Shaping a nanobody against HupF

The site on HupF, a bacterial hydrogenase assembly protein, posed a mixed chemical problem. Its strands and loops placed greasy side chains beside arginines, a histidine and exposed backbone groups, so a binder had to cover nonpolar surface without stranding polar atoms.

Target sequence: MCLAIPAKVIELAQDMATVEVGGVHRRISTLMVPELELGDYVITHAGFALHKVQEDDALASLELLRELTEKVPQEGTGE

Starting nanobody: QVKLQESGGGLVQPGESLTLSCAVSVRIDNINALGWYRQAPGKQREMVASILDDGILLYLDSVKGRFTVSRDNTKNTVKLQMNSLKPEDTAIYYCNAIREEGGDAYNYWGQGTQVTVSS

Numbering is sequential along each chain, not by an antibody scheme. All structures and binding effects came from computation, not experiment. Each mutant was built on the running best, initially the starting nanobody, and compared with it. Mutations always refer to the binder.

For N32L, predicted affinity showed a large decline from the running best. This CDR1 asparagine had rested against the target's A46, and the mutant could not be placed reliably. A branched, greasy side chain may have been too bulky there.

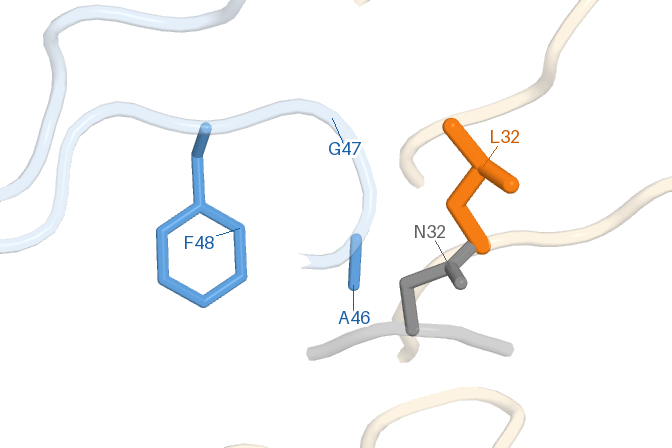
N32L is shown near the target's A46, G47 and F48, with the old side chain gray, the new one orange and target residues blue. Throughout, dashed lines are the polar contacts of just the one model drawn; the text goes by what most predictions agree on, which may be fewer bonds.

With Y106K+N107A, the modelled complex seemed more loosely bound, and its arrangement was uncertain. In CDR3, Y106 had only grazed the target's R27, whereas N107 had hydrogen-bonded to the target's S29 and D15 backbone and touched L31. Alanine cannot make those side-chain bonds, though the lysine may also have contributed.

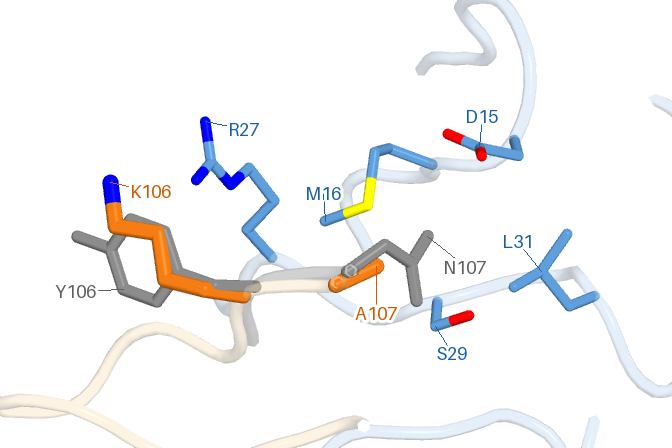
Y106K+N107A is overlaid on the earlier pose, near the target's D15, R27, S29 and L31.

Given Y106W, the mutant was expected to fall short of the running best. No dependable binding geometry emerged, and the tyrosine's faint contact with the target's R27 offered little explanation.

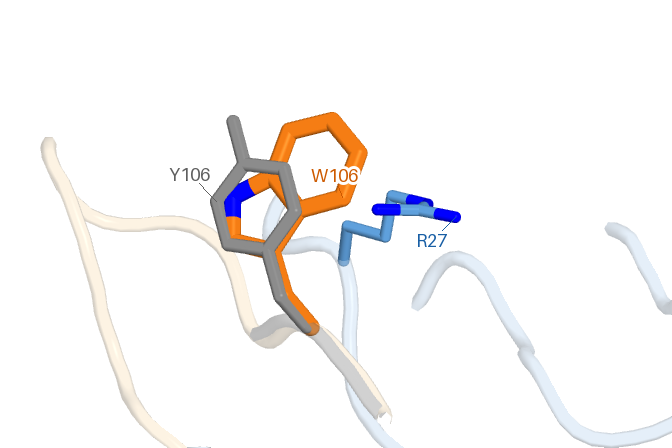
Y106W is shown beside the target's R27.

The binder with D53S was a weaker predicted hit than the running best and had no well-defined position on the target. In CDR2, D53 had hydrogen-bonded to the target's H45. Serine, shorter and uncharged, probably replaced that carboxylate poorly.

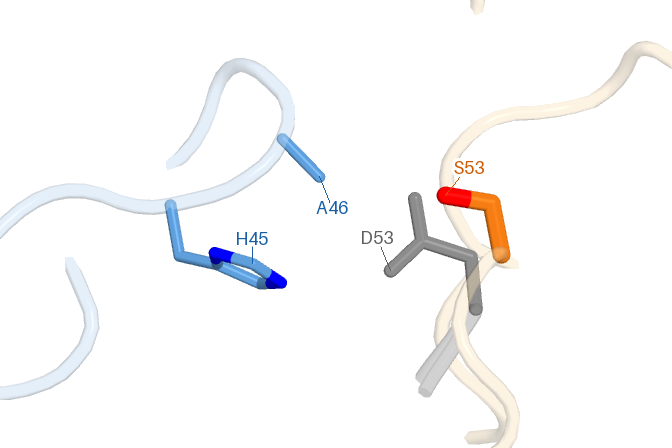
D53S is shown with the target's H45 and A46.

For D54T, predicted binding held. The CDR2 aspartate had brushed the target's H45, and threonine settled more fully against it. The added contact brought no evident benefit, so D54 stayed.

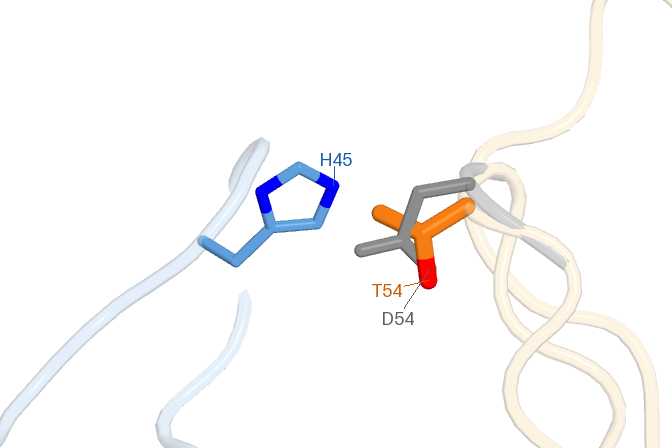
D54T is shown beside the target's H45.

With I31F+N32G in place, the binder was predicted to outperform the running best. Position 31 in CDR1 made no lasting target contact before or after. Glycine only skimmed the target's A46 and F48, while the binder's D53 now also lay against the target's H45. Removing a side chain may have let the loops seat better, but neither mutation was tested alone. Both were carried forward.

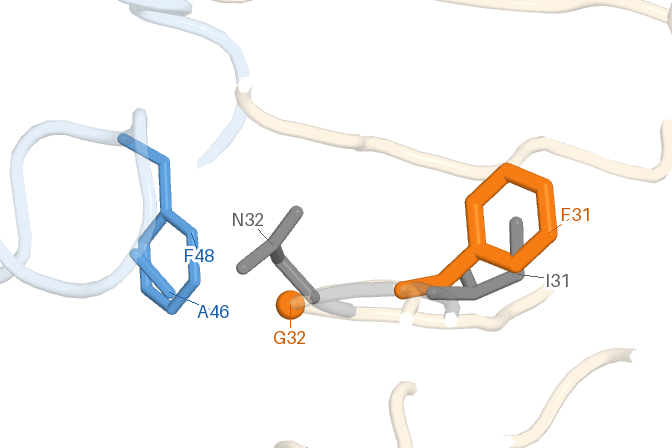
I31F+N32G is shown near the target's A46 and F48.

For L52W+A105H, computed affinity fell steeply, and no trustworthy placement was found. L52 in CDR2 had leaned on the target's F48. A105 in CDR3 had paired backbone to backbone with the target's R27 while nestling against I28 and G47. Either larger ring could have crowded a close fit.

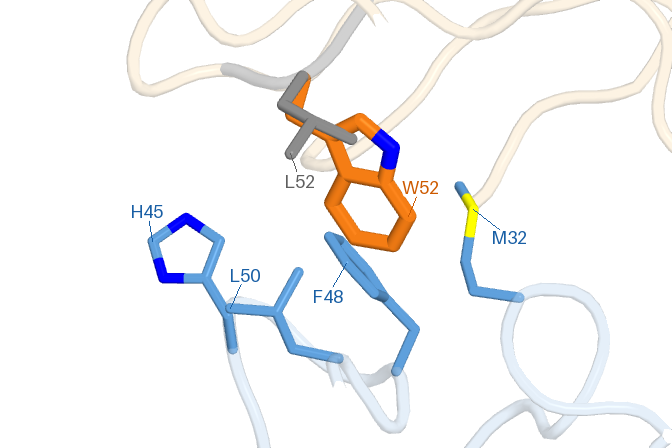
L52W is overlaid on the earlier pose, near the target's M32, H45, F48 and L50.

With N96P, the predicted complex seemed looser. At the base of CDR3, proline turned a glancing contact with the target's L31 into a fuller one. The binder's I98 also reached L31 and its Y37 bonded to that residue's backbone, but D53 no longer lay against the target's H45. Proline restricts the backbone and lacks an amide hydrogen, which may have outweighed the gains.

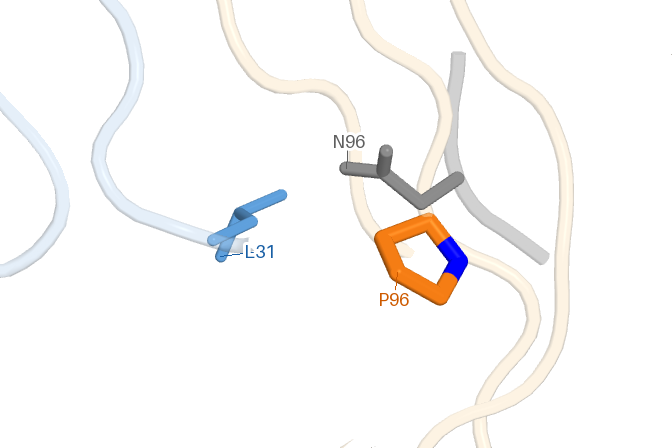
N96P is shown beside the target's L31.

Given I56S+I98L, the mutant was expected to bind less well than the running best. Position 56 in CDR2 stayed clear of the target. In CDR3, isoleucine had covered the target's S29 and F48, whereas leucine covered G47 and F48. The binder's L58 gained contact with the target's M32, but N107 lost the target's L31 and D15 backbone. Leucine's different branching may have unsettled the loop, although its effect was not isolated.

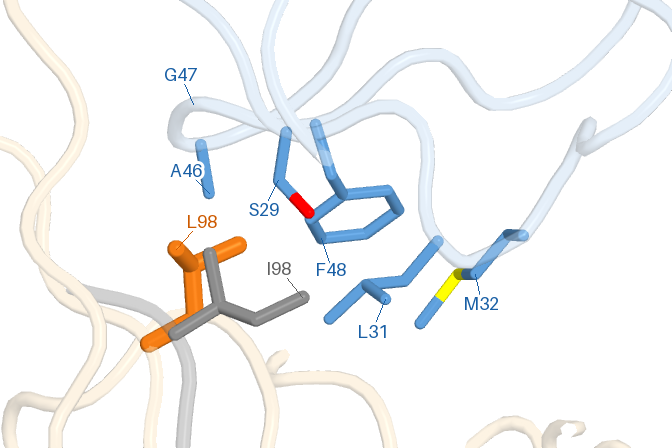
I98L is shown near the target's S29, L31, G47 and F48.

The binder with A105S ranked as a weaker hit in the predictions. Serine kept alanine's contacts and added hydrogen bonds to the backbone of the target's R27 and G47. Burying a hydroxyl means stripping away its water, and the new bonds perhaps failed to repay that cost.

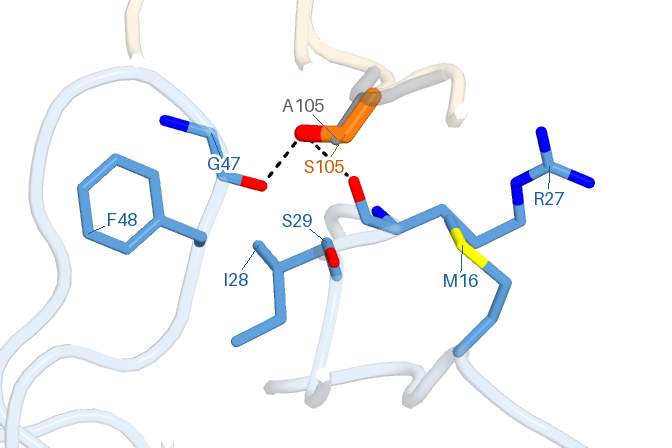
A105S is shown near the target's R27, I28 and G47.

For D53T, predicted binding worsened. Threonine still touched the target's H45 but lost aspartate's hydrogen bond. Together with the serine result, this suggested that a small hydroxyl side chain could not stand in for the carboxylate.

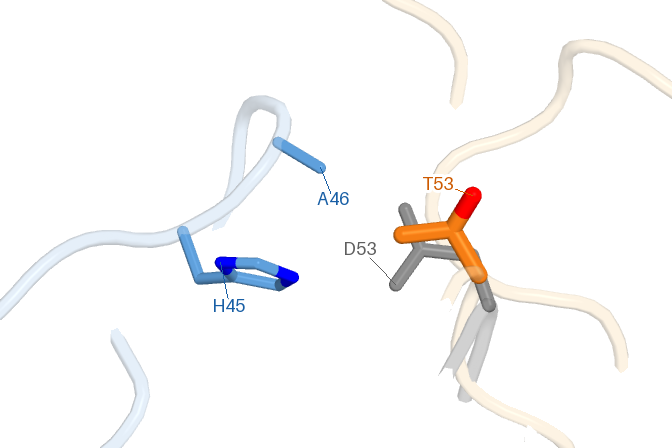
D53T is shown with the target's H45 and A46.

With L58K in place, the binder outperformed the running best in the predictions. This CDR2 leucine had scarcely reached the target's M32, and lysine made no persistent contact. The contacts did not explain the gain, though a charged residue may have suited an exposed position. L58K was kept.

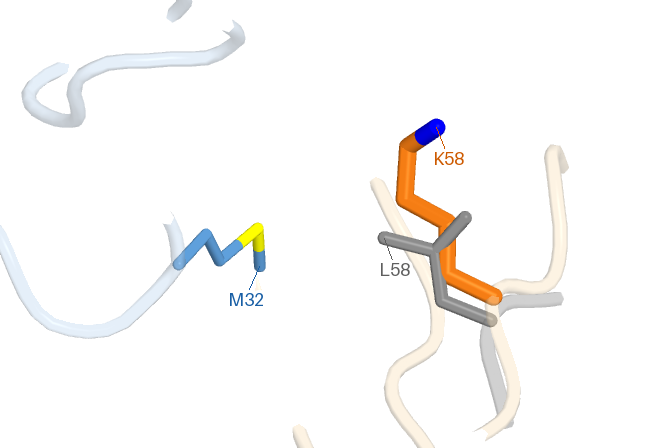
L58K is shown near the target's M32.

For G32N+D104E, predicted affinity dropped sharply. The restored asparagine rested on the target's A46 again, and the binder's K58 met the target's M32. In CDR3, glutamate still lay along the target's R27 but lost aspartate's hydrogen bond to its backbone. Both mutations added bulk, and either could have been responsible.

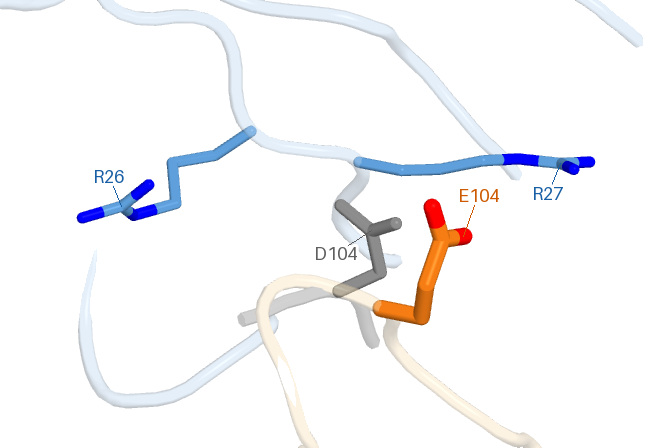
D104E is shown with the target's R26 and R27.

With D104E+N107Q, the modelled complex seemed far more loosely bound. Glutamate again lost the bond to the target's R27 and now hardly reached that residue. Glutamine preserved asparagine's contacts and added the target's M16. D104E was common to both large losses, making it a suspect, but it was never tested alone.

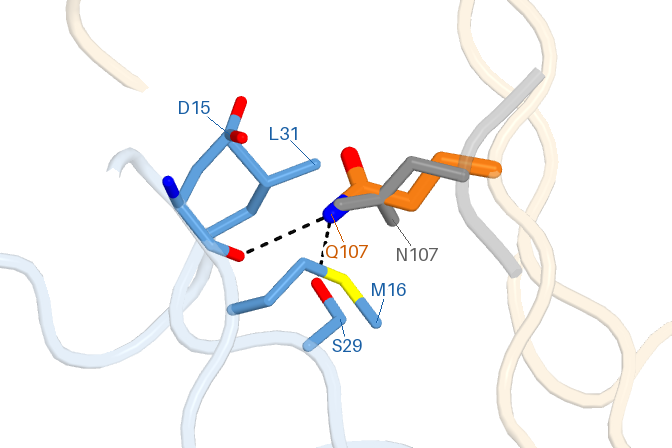
N107Q is shown near the target's D15, M16, S29 and L31.

Given D104H, the mutant was expected to roughly equal the running best, and it was not adopted. Histidine lay against the target's R27 without aspartate's hydrogen bond, while the binder's G103 gained a backbone-to-backbone bond with R27. That exchange may have balanced out, so neither the negative charge nor the original bond seemed essential.

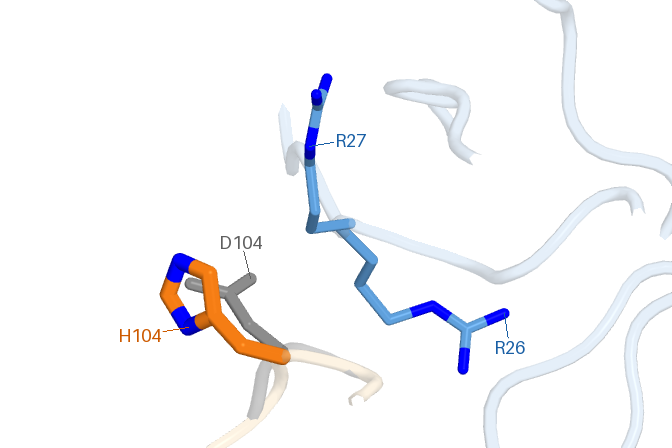
D104H is shown with the target's R26 and R27.

The binder with D53G was predicted to be a weaker hit. Glycine gave up both the hydrogen bond and the surface contact with the target's H45, reinforcing the case for aspartate.

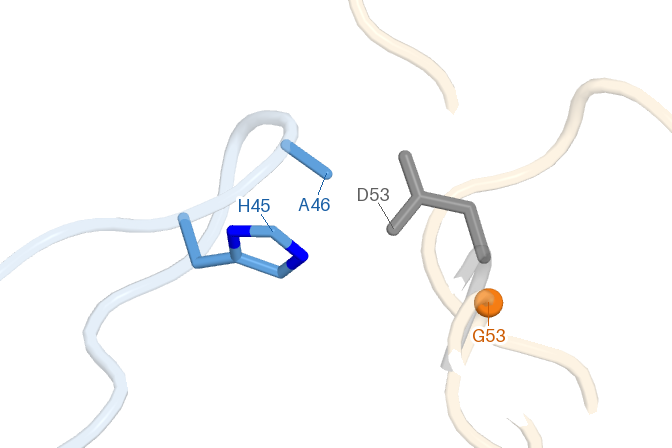
D53G is shown with the target's H45 and A46.

For E100D+D104H, predicted binding improved. In CDR3, E100 had touched the target's A46 and G47, and the shorter aspartate touched only G47. Histidine again lay along the target's R27, with the binder's G103 bonding to that backbone. Since D104H alone had been neutral, the gain probably required E100D, by itself or in cooperation, perhaps because a shorter side chain eased the loop's fit. Both were carried forward.

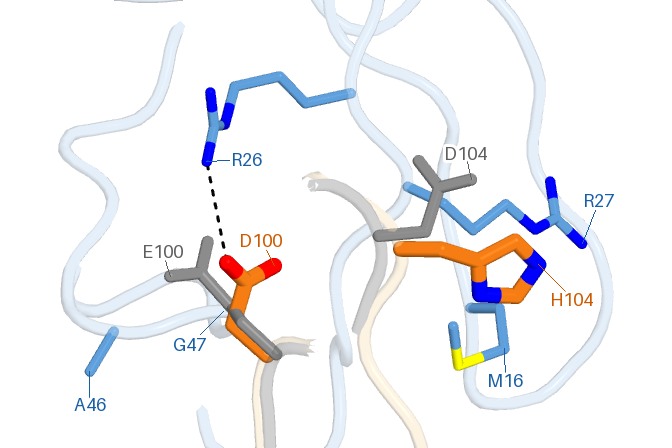
E100D+D104H is shown near the target's R26, R27, A46 and G47.

With A33L+I98V in place, the binder was predicted to underperform the running best. In CDR1, leucine kept alanine's contact with the target's F48 and added M32, which the binder's K58 also reached and its L52 lost. The smaller valine retained the target's S29 but let go of F48, possibly leaving that ring less well covered.

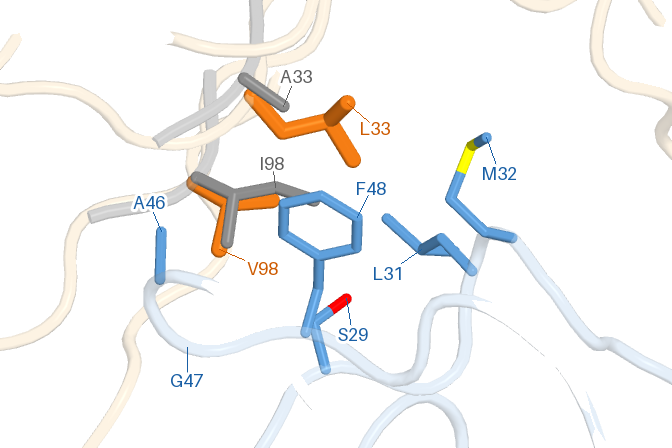
A33L+I98V is shown near the target's S29, M32 and F48.

For A33L alone, computed affinity declined. Leucine again touched the target's M32 and F48, and the binder's L52 again lost M32, although Y37 gained a bond to the target's L31 backbone. The larger side chain apparently displaced a useful neighbor, and it needed no help from I98V to cause a predicted loss.

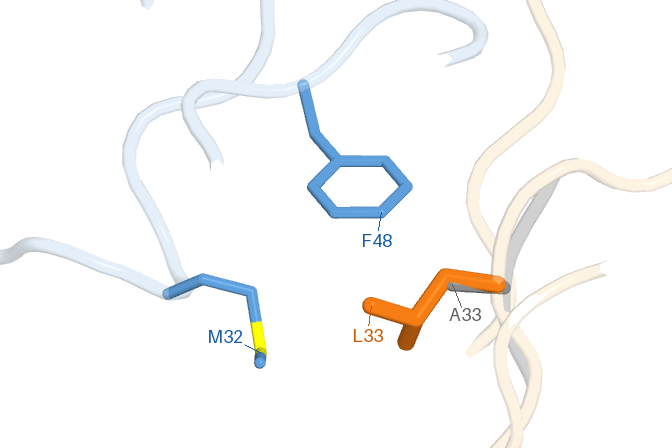
A33L is shown with the target's M32 and F48.

The best design overall carried I31F+N32G+L58K+E100D+D104H. It was predicted to bind far better than the starting nanobody, with moderate confidence in the modelled interface.

Final sequence: QVKLQESGGGLVQPGESLTLSCAVSVRIDNFGALGWYRQAPGKQREMVASILDDGILKYLDSVKGRFTVSRDNTKNTVKLQMNSLKPEDTAIYYCNAIRDEGGHAYNYWGQGTQVTVSS

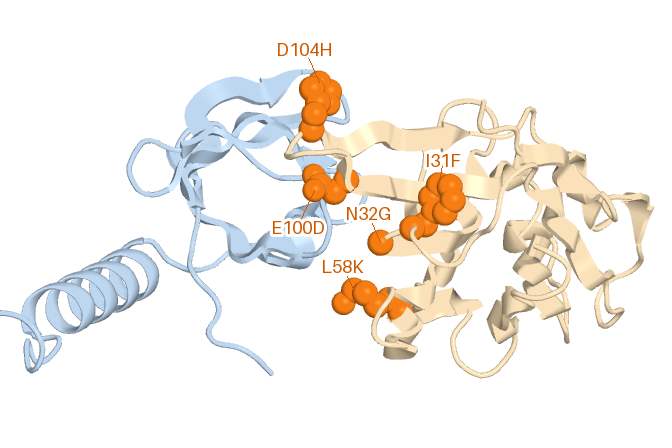
The final complex is shown with the target pale blue, the binder pale orange and the side chains that differ from the start as orange spheres.

Taken together, the predictions favored a CDR3 that paired with the target's R27 backbone through G103 and A105. They preferred a small nonpolar alanine at 105, the short aspartate at 100 alongside H104, and an asparagine at 107 bonding to the target's S29 and D15 backbone. In CDR2, they favored a carboxylate at 53 facing the target's H45.

The nonpolar part of the modelled interface rested on the binder's A33, L52 and I98 around the target's F48, with L52 also covering M32. The framework added Y37 and W109 against the target's L31 and a salt bridge from R45 to the target's D15. At the margins, the predictions favored glycine at binder position 32, together with F31, and lysine at 58.

They argued against leucine at binder positions 32 or 33, proline at 96, serine at 105, tryptophan at 106, trading away D53 and, less certainly, glutamate at 104. Extra contacts often failed to raise predicted affinity, and this site appeared to reward close fit more than added bulk.